An asparagine sits in a helical stretch near the end of our target, an ArnR1-like winged helix-turn-helix domain-containing protein from the TACK group. Its amide can both give and accept hydrogen bonds, and its neighbours are a mix of charged and greasy side chains. The binder is a nanobody, with three loops called CDR1, CDR2 and CDR3.

The target: MMDILDEAFRGVNKTGIVYGANLNFNMAEKYLPLLINRGLLVKLDGERGDVYKITERGREVLENYKQIREFV

The starting nanobody: QVQLVESGGGSVQAGGSLRLSCAASGSGYEFNVMGWFRQAPGKEREGVAALLVVFDETYYADSVKGRFTVSLDNAKNTVYLQMNSLKPEDTALYYCAALAGPKDSRRPPSTQRYWGQGTQVTVSA

Structure prediction before any mutation:
């Protein structure tokens, strides 16, 4: 899930998330709604479909996660 | 501001169990990460376990995997460390730690690290 947040800094469609976060479409369909529901990601209307972008809270969570991974 | 108060430390024989508690307080604060560190005499402080609150995901040092479990009671803002199959080398001062920031943050990154005062765990052979 954190790899999805990493890919979404400038806004990205679902295909870009799948490739950038090394997922498959089934995993993306599971995780995207969860991240949106938790307030870490937003779905925006793009010119050619949905664009997903990290929120400010998502940036804080991602930063905190990276700090944990350096400890443990 | 943010306060972390540990409890549950004590002395046990090897093979025993202890459950540490850390009550977190901080009106207007959101806790993003909660976890445990320890420091044995003459050693550097080391991470033991951590919980990423938003996903309820847990992380452990290799030396405690399978023996320790971190969990969170959101209603009480209390994180627990269940320590099973304790060994003399687990003897240390155990610290609760948290990454927390204001709920309505306007300054990214807004989270800071907070520490408790520690609770002693002693495991005798």
């Amino acid at each position: 899930m954190m790899d999805i947040l990493d890919e979404a800094f400038r806004g990205v469609n679902k295909t870009g998330i799948v490739y950038g976060a090394n997922l498959n479409f089934n995993m993306a369909e599971k995780y995207l709604p969860l991240l949106i529901n938790r307030g870490l990601l937003v779905k925006l209307d793009g010119e050619r479909g949905d664009v997903y972008k990290i929120t400010e809270r998502g940036r804080e969570v991602l930063e905190n996660y990276k700090q944990i991974r350096e400890f443990v | 501001q943010v306060q972390l108060v540990e409890s549950g430390g004590g002395s046990v024989q090897a093979g025993g169990s202890l459950r540490l508690s850390c009550a977190a307080s901080g009106s207007g604060y959101e806790f993003n990460v909660m976890g445990w560190f320890r420091q044995a005499p003459g050693k550097e402080r080391e991470g033991v376990a951590a919980l990423l609150v938003v996903f309820d995901e847990t992380y452990y040092a290799d030396s405690v995997k399978g023996r320790f479990t971190v969990s969170l009671d959101n209603a009480k803002n209390t994180v627990y460390l269940q320590m099973n199959s304790l060994k003399p080398e687990d003897t240390a001062l155990y610290y609760c730690a948290a990454l927390a920031g204001p709920k309505d943050s306007r300054r990214p990154p807004s989270t800071q690290r907070y520490w408790g005062q520690g609770t002693q765990v002693t495991v005798s052979a």

The structures and outcomes here are computed by a structural model, so they are plausible but untested by experiment. Residues are numbered sequentially along each chain, not by an antibody scheme. Each trial mutates the best design so far and is compared with it. We begin with a nanobody that the model cannot place reliably on the target.

## Trial 1: Three phenylalanines and an isoleucine

V33F/L52F/V54F/P108I is predicted to diminish binding. It adds greasy bulk to all three loops, but neither version has a dependable placement, so there are no contacts to explain the difference.

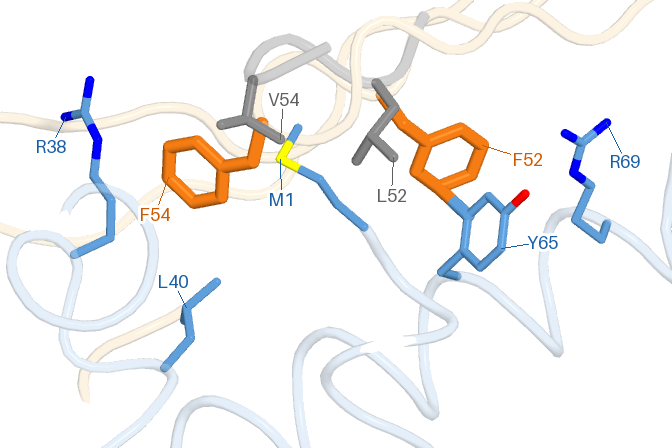
V54F and L52F near target R38, L40 and Y65, with the old binder laid onto the new pose; old side chains are gray, new ones orange and target residues blue. These views use one predicted model apiece and draw its polar contacts as dashes; only those that persist from model to model count as bonds in the text.

## Trial 2: An amide, a ring and a valine

A50N/L99Y/P109V is expected to hurt. It introduces polar groups in CDR2 and CDR3 and removes a rigid proline. The binding mode stays uncertain, as does the cause of the loss.

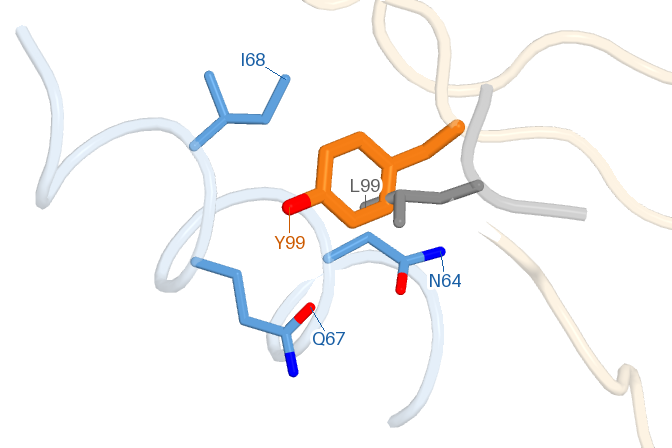
L99Y with target N64, Q67 and I68.

## Trial 3: Aromatics and charges

With N32I/F55W/S110D/R113Y, predicted affinity is lower. The ring at binder position 55 grows and CDR3 becomes more negative, but again there is no reliable interface to inspect. We keep the starting design.

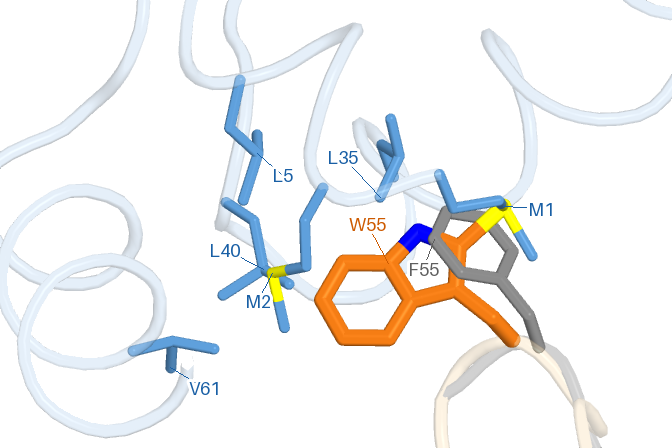
F55W near target M1, M2 and L40, with the old binder laid onto the new pose.

## Trial 4: Positions 55, 99 and 110

F55V/L99I/S110G is predicted to boost binding, and becomes the best design so far. The nanobody now has a credible pose. Its V55, in CDR2, rests against target M2. In CDR3, I99 grazes target N64 and Q67, while G110 makes no lasting contact.

Trimming side chains at 55 and 110 may let the loops settle closer to the target, though the three mutations cannot be credited separately.

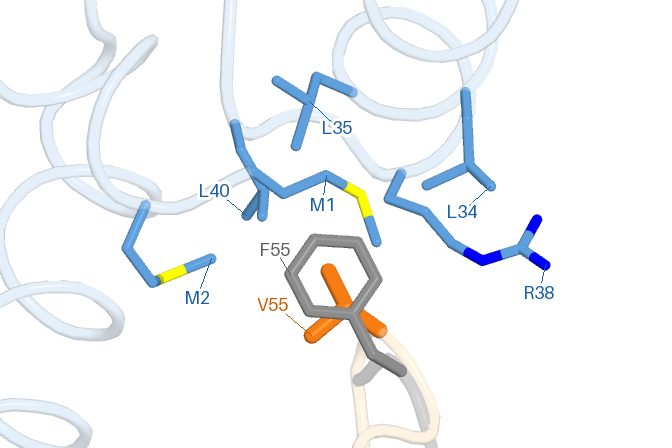
F55V with target M1, M2, R38 and L40.

## Trial 5: CDR1 and position 54

F31Y/N32K/V54L is expected to be a weaker binder, and its placement becomes uncertain. Binder F31 had no stable contact, but N32 hydrogen-bonded to target R57 and N64. V54 nestled against target R38, L40 and V61, with a backbone hydrogen bond to R38.

Lysine cannot accept a hydrogen bond as asparagine does, and would bring positive charge near R57. Leucine may also fit poorly in the valine's space.

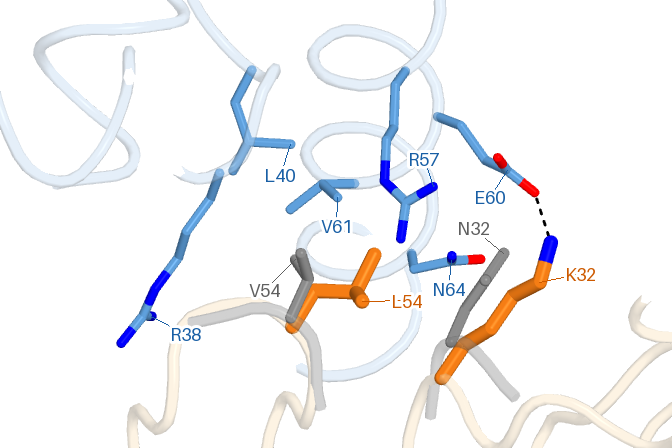
V54L and N32K with target R38, L40, R57, V61 and N64.

## Trial 6: Rings in CDR2

A50W/L52Y/T111V is predicted to diminish binding sharply. Binder A50 lay against target I68, L52 against M2, V61 and I68, and T111 only brushed E60 and N64. The variant has no dependable pose. A likely reading is that two large rings overfill a patch already covered by alanine and leucine.

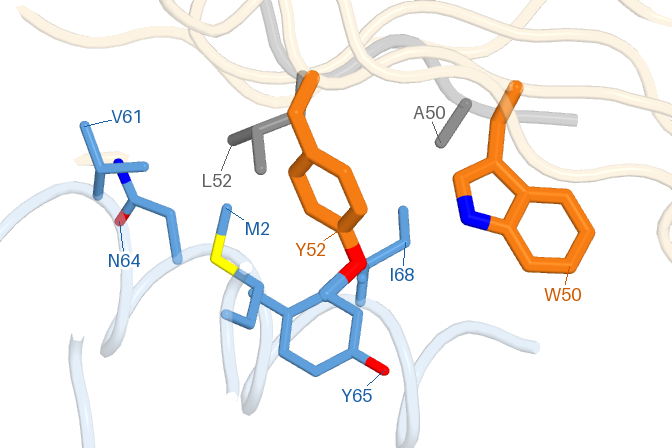
L52Y and A50W with target M2, V61 and I68.

## Trial 7: Acids in CDR2

Predicted affinity is far lower for V33L/L52D/V55E, which the model cannot place with confidence. Binder V33 had touched target N64 and I68, while L52 and V55 covered the hydrophobic surface around target M2. Burying carboxylates there would strip them of water with little in return, which probably contributes to the loss.

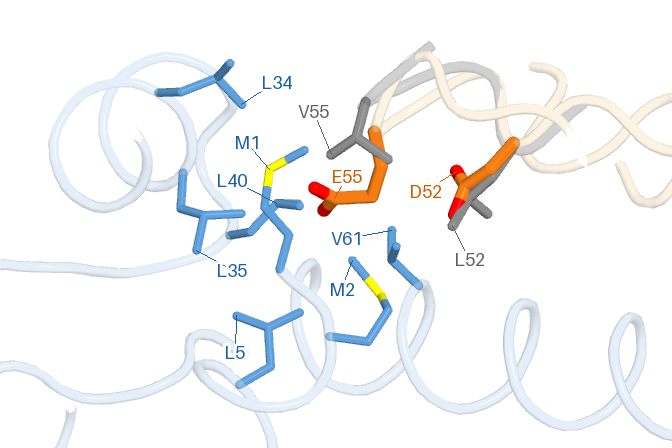
V55E and L52D near target M1, M2 and V61, with the variant laid onto the earlier design's pose.

## Trial 8: Positions 30, 52 and 54

E30S/L52W/V54L is expected to hurt badly, and no clear pose survives. Serine gives up the salt bridge from binder E30 to target R57. The other mutations enlarge two residues that both lean on target V61. Crowding is plausible, but cannot be separated here from the loss of charge.

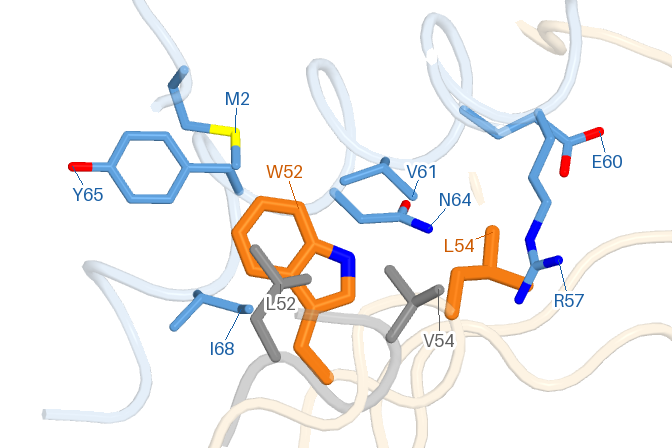
L52W and V54L with target M2, V61 and I68.

## Trial 9: Positions 30, 99 and 111

E30L/I99F/T111K is predicted to diminish binding. The salt bridge to target R57 goes again, and larger side chains replace binder I99 and T111, which sat lightly near target N64. Lysine could in principle pair with target E60, but the pose is too uncertain to show any such gain.

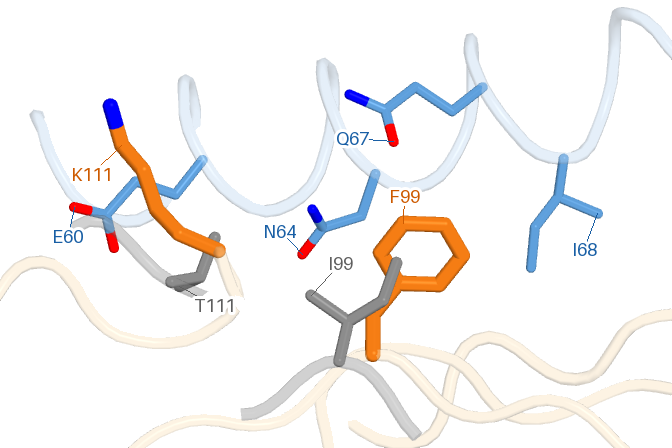
I99F and T111K with target E60, N64 and Q67.

## Trial 10: Moving an arginine

Y59R/I99F/R113G is expected to be a much weaker binder, with no reliable placement. The ring of binder Y59 had lain against target Y65, I68 and R69, and binder R113 had hydrogen-bonded to target Q67. Arginine at 59 sacrifices that ring and would face another positive charge in R69, a likely penalty. I99F again enlarges a residue close to the helix.

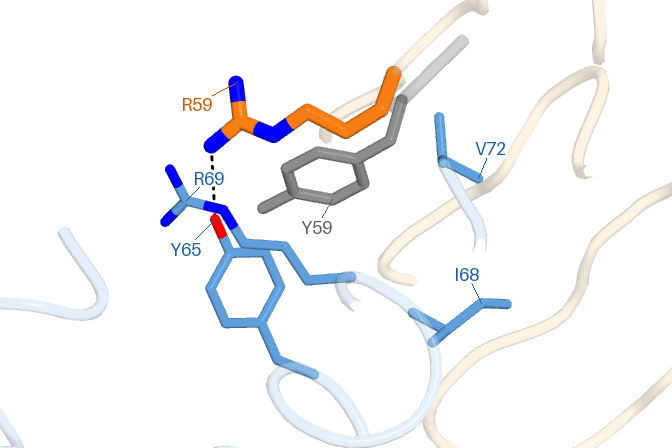
Y59R with target Y65, I68 and R69.

## Trial 11: Valine, serine and glycine in CDR3

G101V/R107S/T111G is expected to help, and all three mutations carry forward. Binder V101 just reaches target E60, where glycine made no contact. Position 107 stays clear of the target, and G111 gives up the threonine's faint contacts with E60 and N64.

The notable gains are next door. Binder R106 forms a salt bridge with target E60, despite approaching the like-charged R57, and the backbone of G110 hydrogen-bonds to target N64. The mutations seem to work by reseating the loop.

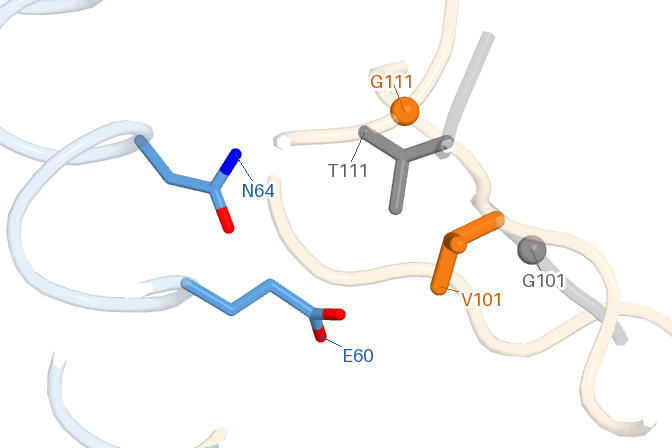
T111G and G101V with target E60 and N64.

## Trial 12: Position 30 and the end of CDR3

Predicted affinity is higher with E30T/P109E/Q112Y/R113A, the new best design so far. Binder T30 only skims target R57, losing the glutamate's salt bridge but also its unfavourable closeness to target E60. E109 makes a backbone hydrogen bond to target Q67, where proline had no contact. Y112, like the glutamine before it, stays off the target, and A113 drops the arginine's contact with target F71.

Elsewhere, binder V101 settles against target E60 and R106 against E56 and R57, while L52 leaves M2. Relieved repulsion and a closer CDR3 may both contribute. Evidently the salt bridge at position 30 is dispensable in this setting.

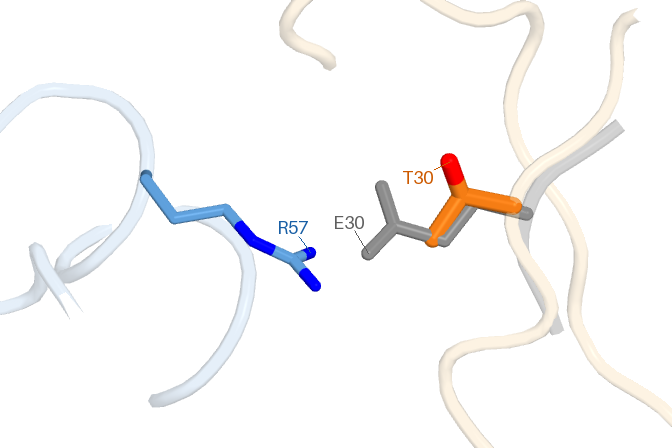
E30T with target R57.

## Trial 13: Changes in all three loops

N32H/Y59S/V101I/G110V is predicted to diminish binding greatly, and leaves the pose unresolved. Binder N32 had hydrogen-bonded to target R57, E60 and N64, a network that histidine may be unable to copy. Serine removes the ring at 59, while the other mutations add bulk where V101 met target E60 and G110 bonded to target N64. Any of these could be costly.

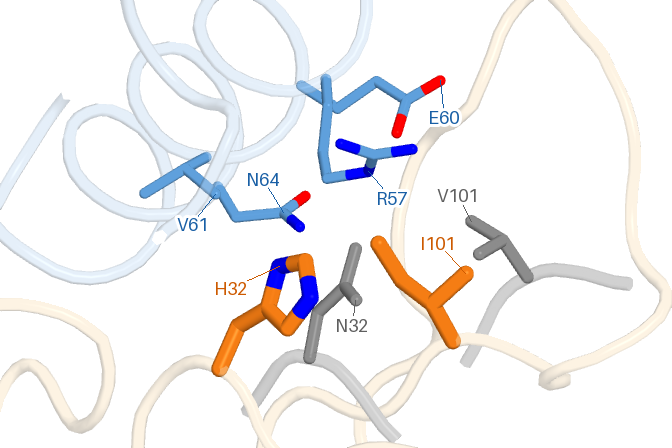
N32H and V101I with target R57, E60 and N64.

## Trial 14: An isomer, an acid and a serine

L52I/Y59E/G110S is expected to hurt a great deal. The pose shifts, and binder I52 meets target M2 and Y65 instead of V61 and I68. E59 hydrogen-bonds to target Y65 and forms a salt bridge with R69, but lacks the tyrosine's contact with I68. S110 only brushes target E63, N64 and Q67, without the glycine's backbone bond.

Binder F37, in the framework, picks up target I68 and V72, while A50 loses I68 and V55 trades M2 for R38. The new contacts, even the attractive salt bridge, apparently cannot repay the disturbed packing.

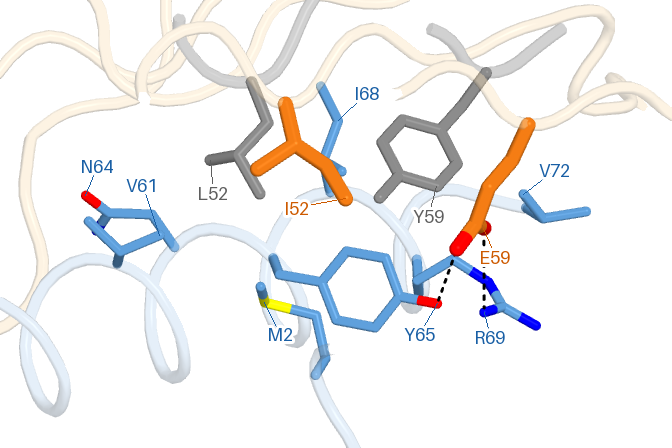
L52I and Y59E with target M2, V61, Y65, I68 and R69.

## Trial 15: Resizing CDR3 side chains

For V101A/S107F/G110Q, predicted affinity is much lower and the placement is unreliable. Alanine shortens the side chain that touched target E60. Binder S107 and G110 had made backbone hydrogen bonds to target E60 and N64, and large side chains may prevent such a close approach.

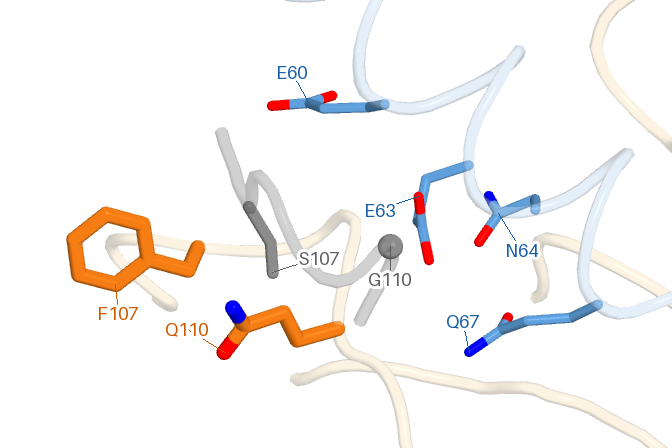
G110Q and S107F with target E60, N64 and Q67.

## Trial 16: Two isoleucines, an arginine and a serine

T30I/V55I/S107R/G110S is expected to be a far weaker binder. Binder I30 skims target R57 much as threonine did, and I55 touches target L40 instead of M1 and M2. R107 only grazes target E60 and S110 leaves the target, so both backbone hydrogen bonds vanish. Binder V101 also loses target E60, and R106 loses E56 while moving away from R57. Together these changes suggest that CDR3 lifts off the helix.

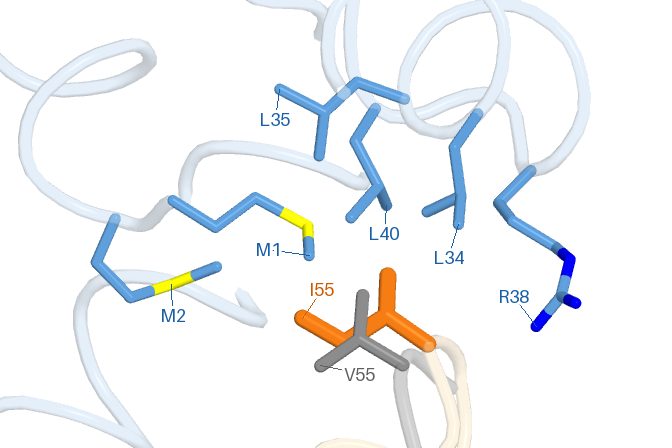
V55I with target M1, M2 and L40.

## Trial 17: Three reversions and a serine

V55F/I99L/D104S/G110S is predicted to diminish binding severely, with no trustworthy pose. Binder V55 had touched target M1 and M2, I99 had touched Q67, and G110 had bonded to N64. D104 had no steady contact. The other three mutations undo trial 4, which suggests that at least one of its changes still matters.

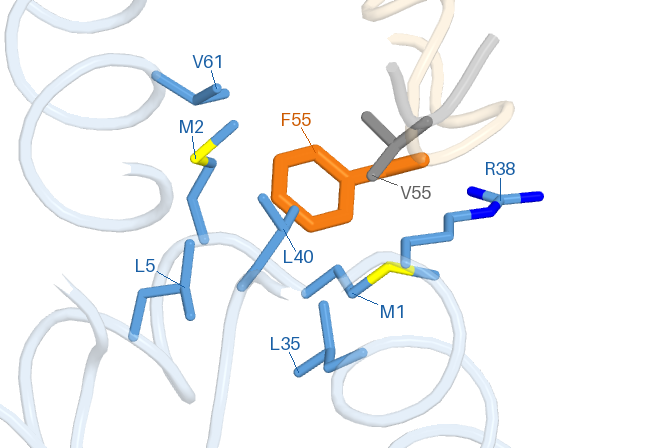
V55F with target M1, M2 and L40.

## What this target wants

The best design overall comes from trial 12 and carries E30T/F55V/L99I/G101V/R107S/P109E/S110G/T111G/Q112Y/R113A. Its predicted binding is far better than the starting design's, though confidence in its interface is only moderate.

Its sequence: QVQLVESGGGSVQAGGSLRLSCAASGSGYTFNVMGWFRQAPGKEREGVAALLVVVDETYYADSVKGRFTVSLDNAKNTVYLQMNSLKPEDTALYYCAAIAVPKDSRSPEGGYAYWGQGTQVTVSA

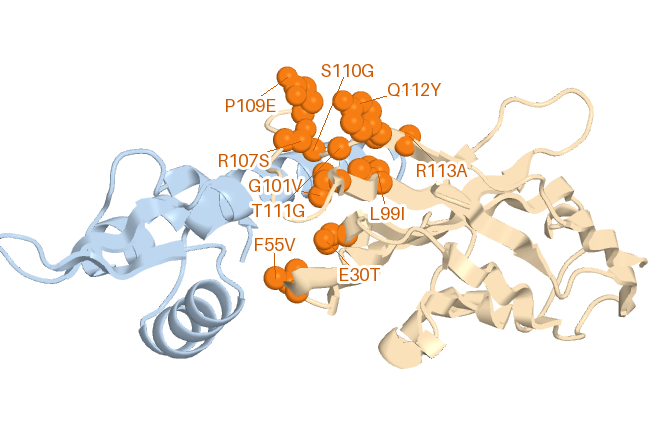
The whole final complex, with the target pale blue, the binder pale orange and side chains that differ from the start as orange spheres.

Since mutations always came in groups, the lessons for single positions are inferences. The predictions favor compact hydrophobic side chains over the target's M1, M2, L40, V61 and I68, supplied by binder V33, A50, L52, V54 and V55. Beside them, a tyrosine at 59 covers target Y65, I68 and R69, and framework F37 meets target F71.

On the polar side, they favor asparagine at binder position 32, bonding to target R57, E60 and N64, and arginine at 106, pairing with E60. CDR3 should lie close to the helix, with I99 on target Q67, V101 on E60, and backbone hydrogen bonds from S107, E109 and G110 to target E60, Q67 and N64 respectively.

The predictions argue against large rings or acids at 52 and 55, against replacing N32 or Y59, and against adding a side chain at 110. Here, a close fit appears to be worth more than an extra salt bridge.